The target is a gamma-butyrobetaine hydroxylase-like N-terminal domain-containing protein from Bacillota.

Target sequence: MKKLQINIDKEATRAYRLKYEQQCSCAYCRNYNKTFKMKYPQTSKLLTELGLDTDYPLEIMPFQFDHRSNEKEYLSFYPVKGTLDEHEINLVSEELAIHIFKGSHEKNPCPNPQMEEPYILIGISGIRLPWVLDEDPE

Starting nanobody, numbered sequentially along its chain: EVQLVESGGGQVETGGSLRLSCQASGSLSGLVKVAWFRQRPGKEREFVATIEIADDYTTYGSSVKGRFTISRDNAKSTVYLQMNSLKPEDTAVYYCYAQSKTYFSWGQGTQVTVSS

Computed backbone of the complex, before any changes:
């Protein structure tokens, strides 16, 4: 992490989360919040070290429920106040593809975080989480 | 990194059909899956359909199951969404999504408008 050439403002990143009044309460969001940290502890630690709370992503996008494995697939985005020296950084953690890139109010692959530029977006793909709710995962 | 270009959107009457195309800049064989999402007016993006590249395993959102079909043509590096029996609630911007083990990409979207 120290060698990734990322300049982070942890306090501003934490303060972004505090602007939300409440977590998303839909079933797939609740399942994510119950399971992500347990299945992906190293990735969760990485996000926390950036000042993020994994329970407060900018967006969680559910994919299909995989009936073969009883897993729900997700793509998530987190905003970080800071800058990158590089154009983008790609890394793998716990088999997750993590894409770190400069955020832009004009074009993002996710909703705008209402965060003043410059900021960084972290996209995490390949998230597969067990479905632990007593509700329909579809 | 794969670039995705959607096409085939447009205006159609209720009950009609459209076929969307998502052309990838490279071979599909390097991907894990390709999916369609849509964003209806005033709503968040929602899952529509996915195809897993290794085995063609397909899945559909409940609101489109039985009416929409996802398929692919490897020679053209293209994934299709055949949309039949269209309803006004299918009006949305449709986005193509591609995922590999190391990256993901979104297209810019194509507008579908279903008039009553």
């Amino acid at each position: 992490m120290k060698k990734l050439q990322i300049n982070i403002d942890k306090e501003a990143t934490r303060a972004y989360r505090l602007k939300y009044e409440q977590q998303c309460s839909c079933a797939y969001c609740r399942n994510y919040n119950k399971t992500f940290k347990m299945k992906y502890p190293q990735t969760s630690k990485l996000l926390t070290e950036l000042g993020l709370d994994t329970d407060y992503p900018l967006e969680i996008m559910p994919f299909q429920f995989d009936h073969r494995s009883n897993e729900k697939e997700y793509l998530s985005f987190y905003p970080v106040k800071g800058t990158l020296d590089e154009h983008e950084i790609n890394l793998v953690s716990e088999e997750l593809a993590i894409h770190i890139f400069k955020g832009s109010h004009e074009k993002n692959p996710c909703p705008n975080p209402q965060m003043e530029e410059p900021y960084i977006l972290i996209g995490i793909s390949g998230i597969r989480l067990p479905w632990v709710l007593d509700e329909d995962p579809e | 990194e794969v670039q995705l270009v959607e096409s085939g959107g447009g205006q159609v009457e209720t009950g009609g059909s459209l076929r969307l195309s998502c052309q990838a800049s490279g071979s599909l064989s390097g991907l894990v899956k390709v999916a369609w999402f849509r964003q209806r007016p005033g709503k968040e993006r929602e899952f529509v359909a996915t195809i897993e590249i290794a085995d063609d395993y397909t899945t559909y959102g409940s609101s489109v199951k039985g009416r929409f079909t996802i398929s692919r043509d490897n020679a053209k590096s293209t994934v299709y969404l055949q949309m039949n029996s269209l309803k006004p609630e299918d009006t949305a911007v449709y986005y193509c999504y591609a995922q590999s083990k190391t990256y993901f990409s979104w297209g810019q979207g194509t507008q579908v408008t279903v008039s009553s």

All structures and binding outcomes below are computational predictions, and none was measured in an experiment.

The first mutant changed Y to V at position 57, in the nanobody's CDR2, where the tyrosine had packed against target R68. Predicted binding was essentially unchanged, so the starting design remained the parent sequence. Valine made no steady target contact, which suggests that this packing was dispensable in the starting design.

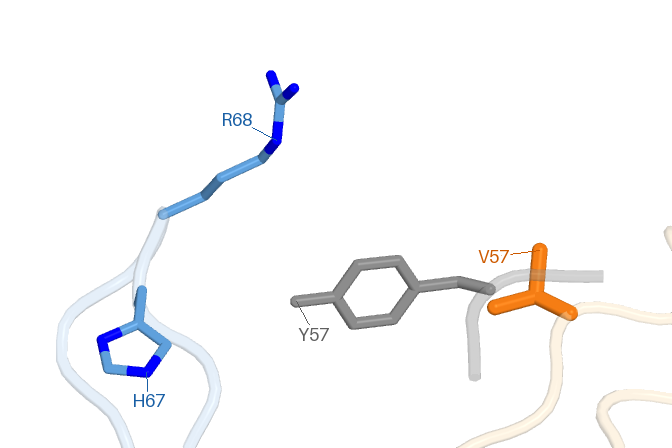
Y to V at position 57 near target H67 and R68, with the old side chain gray, the new one orange and target residues blue. In every panel, a dashed line is a polar contact in that particular model; the text follows the consensus of the predictions, so the two can differ.

Three CDR3 changes came together next: Y to F at position 97, Y to G at position 103 and F to W at position 104. Y97 had rested on target F63 and L75, Y103 had grazed target A97, and F104 had sat against target L75, F77, H99, G123 and S125. The predicted effect was neutral, and none was kept. W104 covered the same patch as phenylalanine, F97 retained only F63, and G103 stayed peripheral. The patch seemed able to accept a larger aromatic ring, at least in this combination.

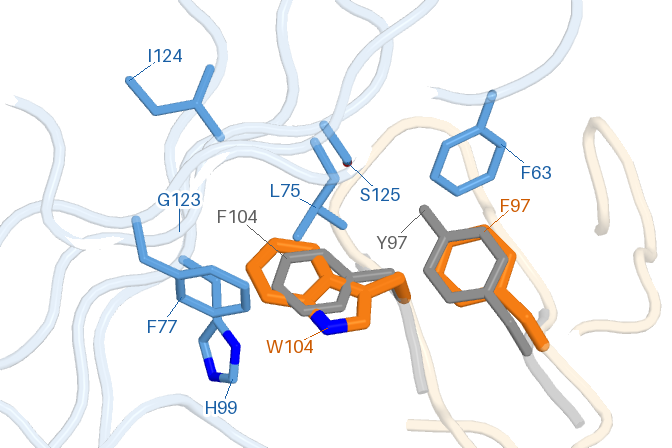
F to W at position 104 and Y to F at position 97, with target F63, L75, F77 and H99.

In CDR2, D to L at position 55 replaced an aspartate that only brushed target R68. This mutant was predicted to bind more tightly and became the parent sequence. Leucine touched R68 just as lightly, so the contacts did not explain the gain.

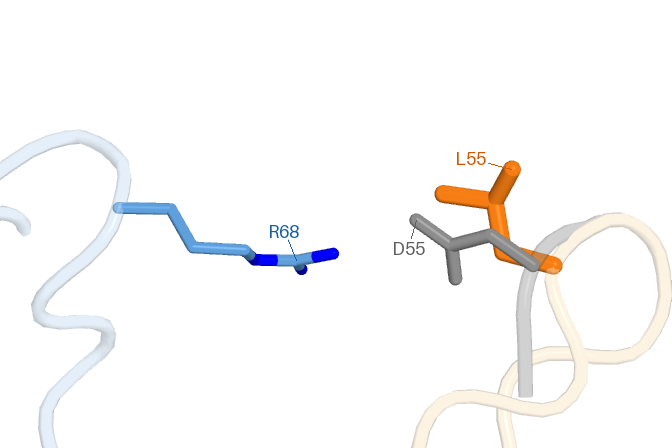
D to L at position 55, beside target R68.

Another mutant combined V to T at position 32, T to R at position 59 and T to V at position 102. V32 had no steady target contact, while T59 had lain against target Q64 and T102 against target V92. Binding was predicted to be much weaker, and the mutant was dropped. T32 stayed away from the target, R59 still met Q64, and V102 made only glancing contacts. The nanobody's E52 also lost its salt bridge to target R68, a possible cost that could not yet be traced to one change.

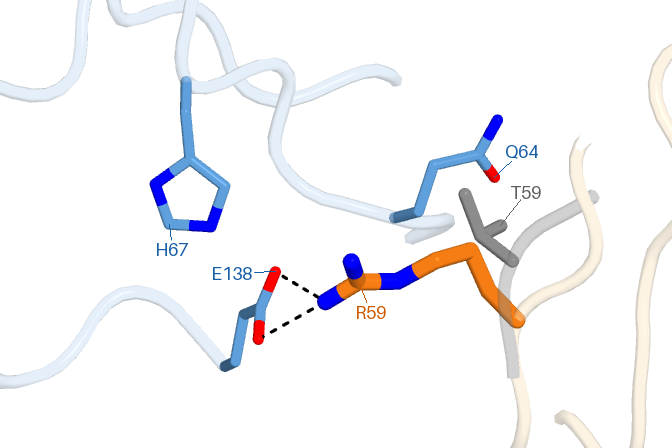
T to R at position 59, with target Q64, H67 and E138.

Y to I at position 97 removed the ring that lay on target F63 and L75. The predicted effect was positive, and isoleucine entered the parent sequence. It kept the L75 contact, while the nanobody's A35 and F37 gained packing on target F63 and P62, respectively. A more compact hydrophobic side chain may have let the neighboring nanobody surface settle closer.

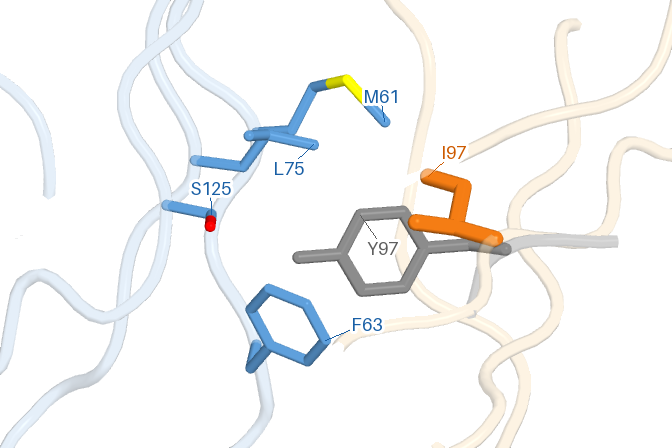
Y to I at position 97, among target M61, F63, L75 and S125.

The following mutant carried E to D at position 52, L to M at position 55 and I to V at position 97. E52 had formed the salt bridge with target R68, L55 had skimmed that arginine, and I97 had touched target L75. The prediction was for far weaker binding, so the parent sequence stood. The nanobody shifted on the target: D52 no longer paired with R68, M55 had no steady partner, and V97 met target M61. Shortening the side chains at 52 and 97 may have mattered, but neither was tested alone.

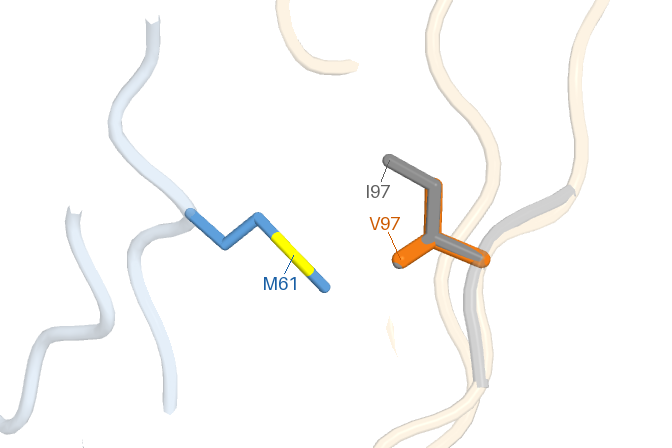
I to V at position 97 near target M61, with the old binder overlaid on the new pose.

T to R at position 59 was then tested by itself, replacing a threonine that by now only grazed target Q64. Its predicted effect was strongly negative, and it was not retained. Arginine packed on Q64, hydrogen bonded to the backbone of target F65 and formed a salt bridge with target E138. However, the nanobody's E52 again lost its bridge to target R68. In this background, the new contacts apparently came at the expense of a more useful arrangement.

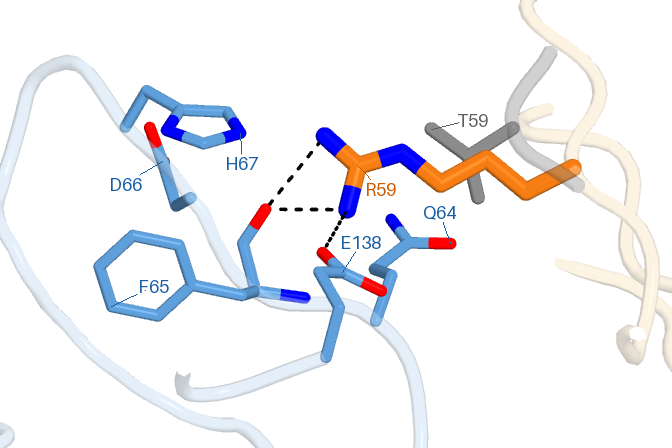
T to R at position 59, with target Q64, F65 and E138.

Y to R at position 57, I to L at position 97 and F to Y at position 104 were made together. Y57 had leaned on target R68, I97 on target L75, and F104 on the broad patch around target F77 and H99. This mutant was predicted to bind much more weakly and was set aside. R57 found no steady partner, L97 switched to target F63, and Y104 retained only L75. The added hydroxyl may have fitted poorly in that patch, although either of the other changes could have contributed.

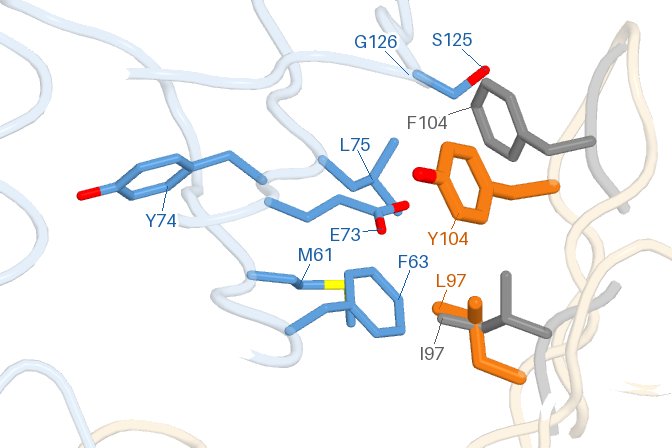
F to Y at position 104 and I to L at position 97, with target M61, F63, L75 and S125.

In CDR1, K to Y at position 33 replaced a lysine that formed a salt bridge with target E73 and lay near the like charge of target R128. Predicted binding weakened sharply, so lysine stayed. Tyrosine made no steady contact, the pose moved, and the nanobody's E52 and T102 lost their contacts with target R68 and V92. The charge pair with E73 had probably helped to position the whole nanobody.

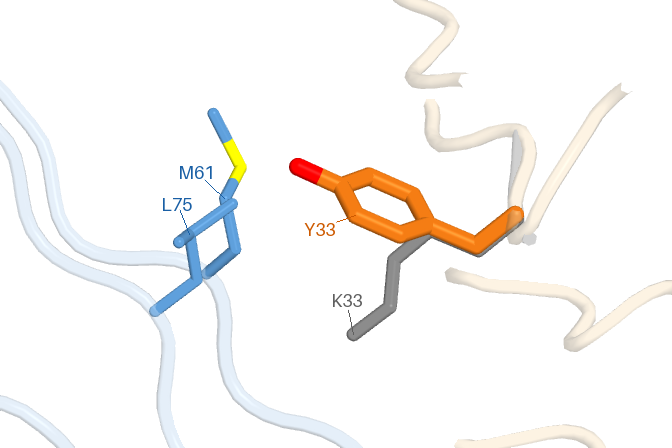
K to Y at position 33, with target M61 and L75 and the old binder overlaid on the new pose.

Q to H at position 99 altered a CDR3 residue that packed against target S125. The predicted effect was large and negative, and the change was discarded. Histidine only brushed target F63, S125 and G126, and the nanobody's F37 lost target P62. This polar ring apparently packed poorly at the edge of a hydrophobic surface.

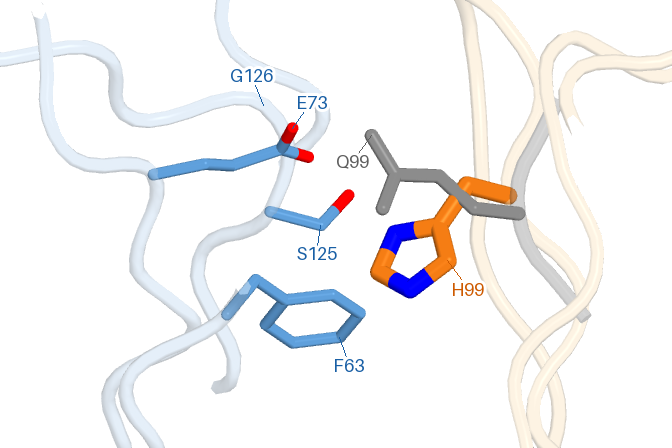
Q to H at position 99, with target F63, E73, S125 and G126.

The next mutant joined I to Y at position 97, K to R at position 101 and T to V at position 102. I97 had contacted target L75, K101 had lightly touched target V92 and A97, and T102 had packed on V92. It was predicted to bind more weakly and was not adopted. R101 remained marginal, and V102 slipped off V92. Y97 regained target F63, but the nanobody's A35 and F37 lost the packing that had arrived with isoleucine, consistent with the ring holding them away.

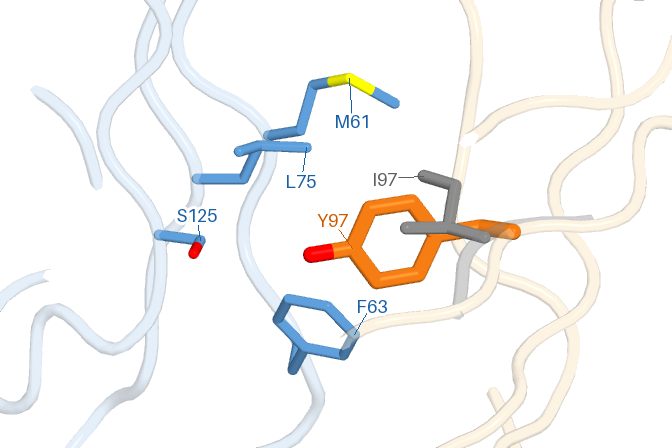
I to Y at position 97, with target M61, F63, L75 and S125.

I to W at position 97, made alone, again replaced the isoleucine resting on target L75. Much weaker binding was predicted, and the parent sequence was kept. Tryptophan reached both target F63 and L75, yet the nanobody's A35 and F37 lost the same contacts as with tyrosine. This single change strengthened the inference that bulk at 97 cost packing nearby.

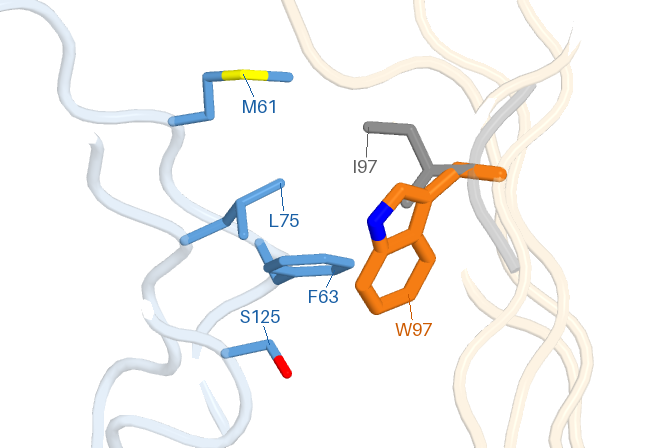
I to W at position 97, with target M61, F63, L75 and S125.

Y to H at position 57 exchanged the ring lying against target R68. The predicted effect was negative, so tyrosine remained. Histidine made no steady contact, and the nanobody's E52 lost its salt bridge to R68. Since valine had been tolerated in the starting design, the loss of that bridge was a likelier cause than the missing tyrosine contact alone.

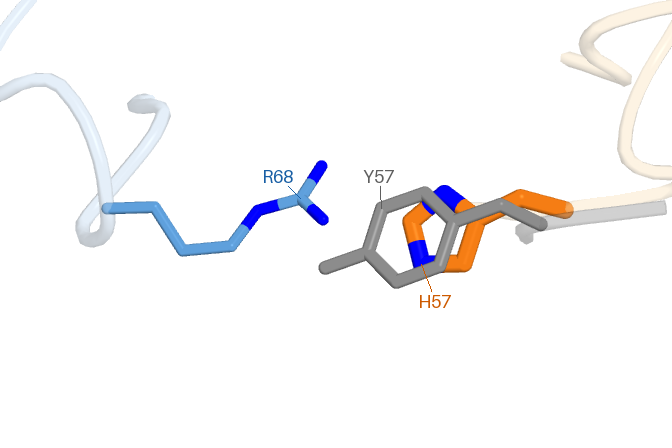
Y to H at position 57, beside target R68.

A further mutant combined V to T at position 32, L to D at position 55 and I to Y at position 97. V32 had no steady partner, L55 had skimmed target R68, and I97 had packed on target L75. Predicted binding was far weaker, and none of these was kept. T32 remained out of contact, while D55 gained a salt bridge to R68. With Y97 back on target F63 and L75, the nanobody's A35, F37 and Q99 all lost packing, which may have outweighed the new bridge.

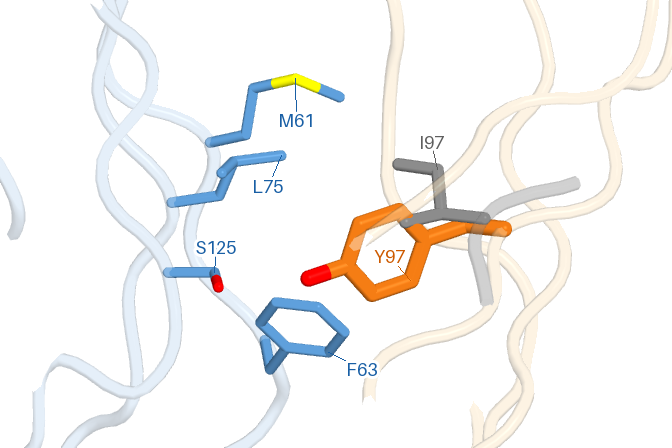
I to Y at position 97, among target M61, F63, L75 and S125.

T to V at position 102 was tested alone, at the residue touching target V92. Predicted binding stayed about the same, as did the parent sequence. Valine, similar in shape to threonine, kept the contact. The hydroxyl therefore seemed unimportant, and this change alone was unlikely to explain the earlier losses in mutants that included it.

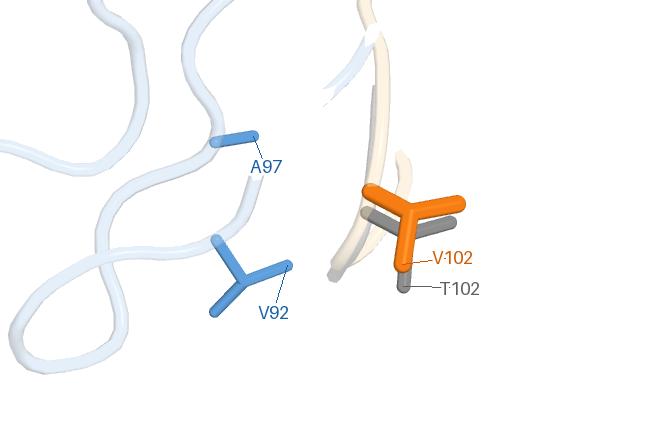
T to V at position 102, with target V92 and A97.

L to D at position 55, T to R at position 59 and Q to F at position 99 were then combined. L55 and T59 had only grazed target R68 and Q64, respectively, while Q99 had rested on target S125. This mutant was predicted to bind more tightly and became the parent sequence. F99 packed on target F63, L75 and S125, although the nanobody's I97 lost L75. D55 joined E52 in pairing with R68, and Y57 gained a hydrogen bond to target D66. R59 now hydrogen bonded to the Q64 backbone and formed a salt bridge with target E73, despite lying near target R128. The changes may have supported one another, since R59 alone had been unfavorable, but none could be given the credit individually.

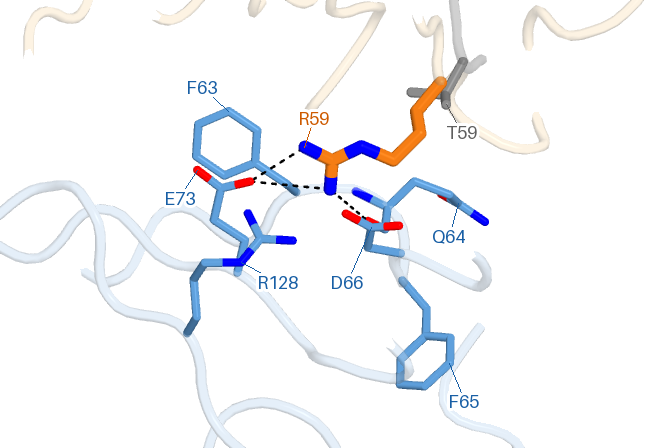
T to R at position 59, with target Q64, D66, E73 and R128.

That mutant was the best design overall and was predicted to bind far more tightly than the start. With position 55 back to aspartate, it differed only by R59, I97 and F99.

Final sequence: EVQLVESGGGQVETGGSLRLSCQASGSLSGLVKVAWFRQRPGKEREFVATIEIADDYTRYGSSVKGRFTISRDNAKSTVYLQMNSLKPEDTAVYYCIAFSKTYFSWGQGTQVTVSS

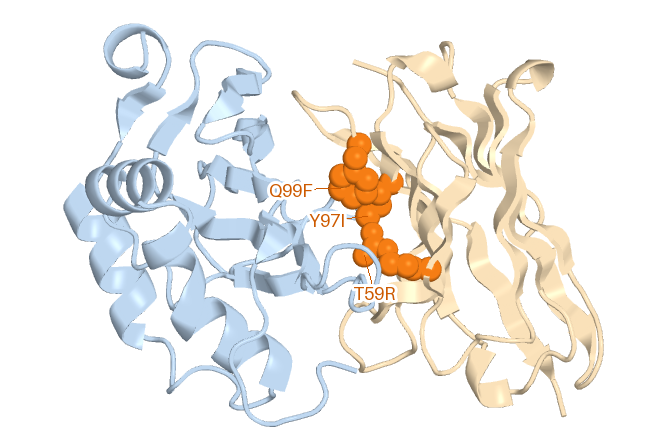
The whole final complex, with the target pale blue, the nanobody pale orange and the side chains that differ from the start as orange spheres.

Against this target, the predictions favored hydrophobic coverage of its M61, F63, L75 and F77, supplied by the nanobody's framework F37, F47 and W106 and its CDR3 F99 and F104. Position 97 did best with compact isoleucine, and position 102 accepted threonine or valine. Around this core, the favored design paired the nanobody's K33 with target E73, R45 with target E59, and E52 and D55 with target R68. Arginine at 59 was favored only alongside D55 and F99. The predictions argued against tyrosine or tryptophan at 97, histidine at 57 or 99, tyrosine in place of K33, and changes that disrupted the pairing of nanobody E52 with target R68.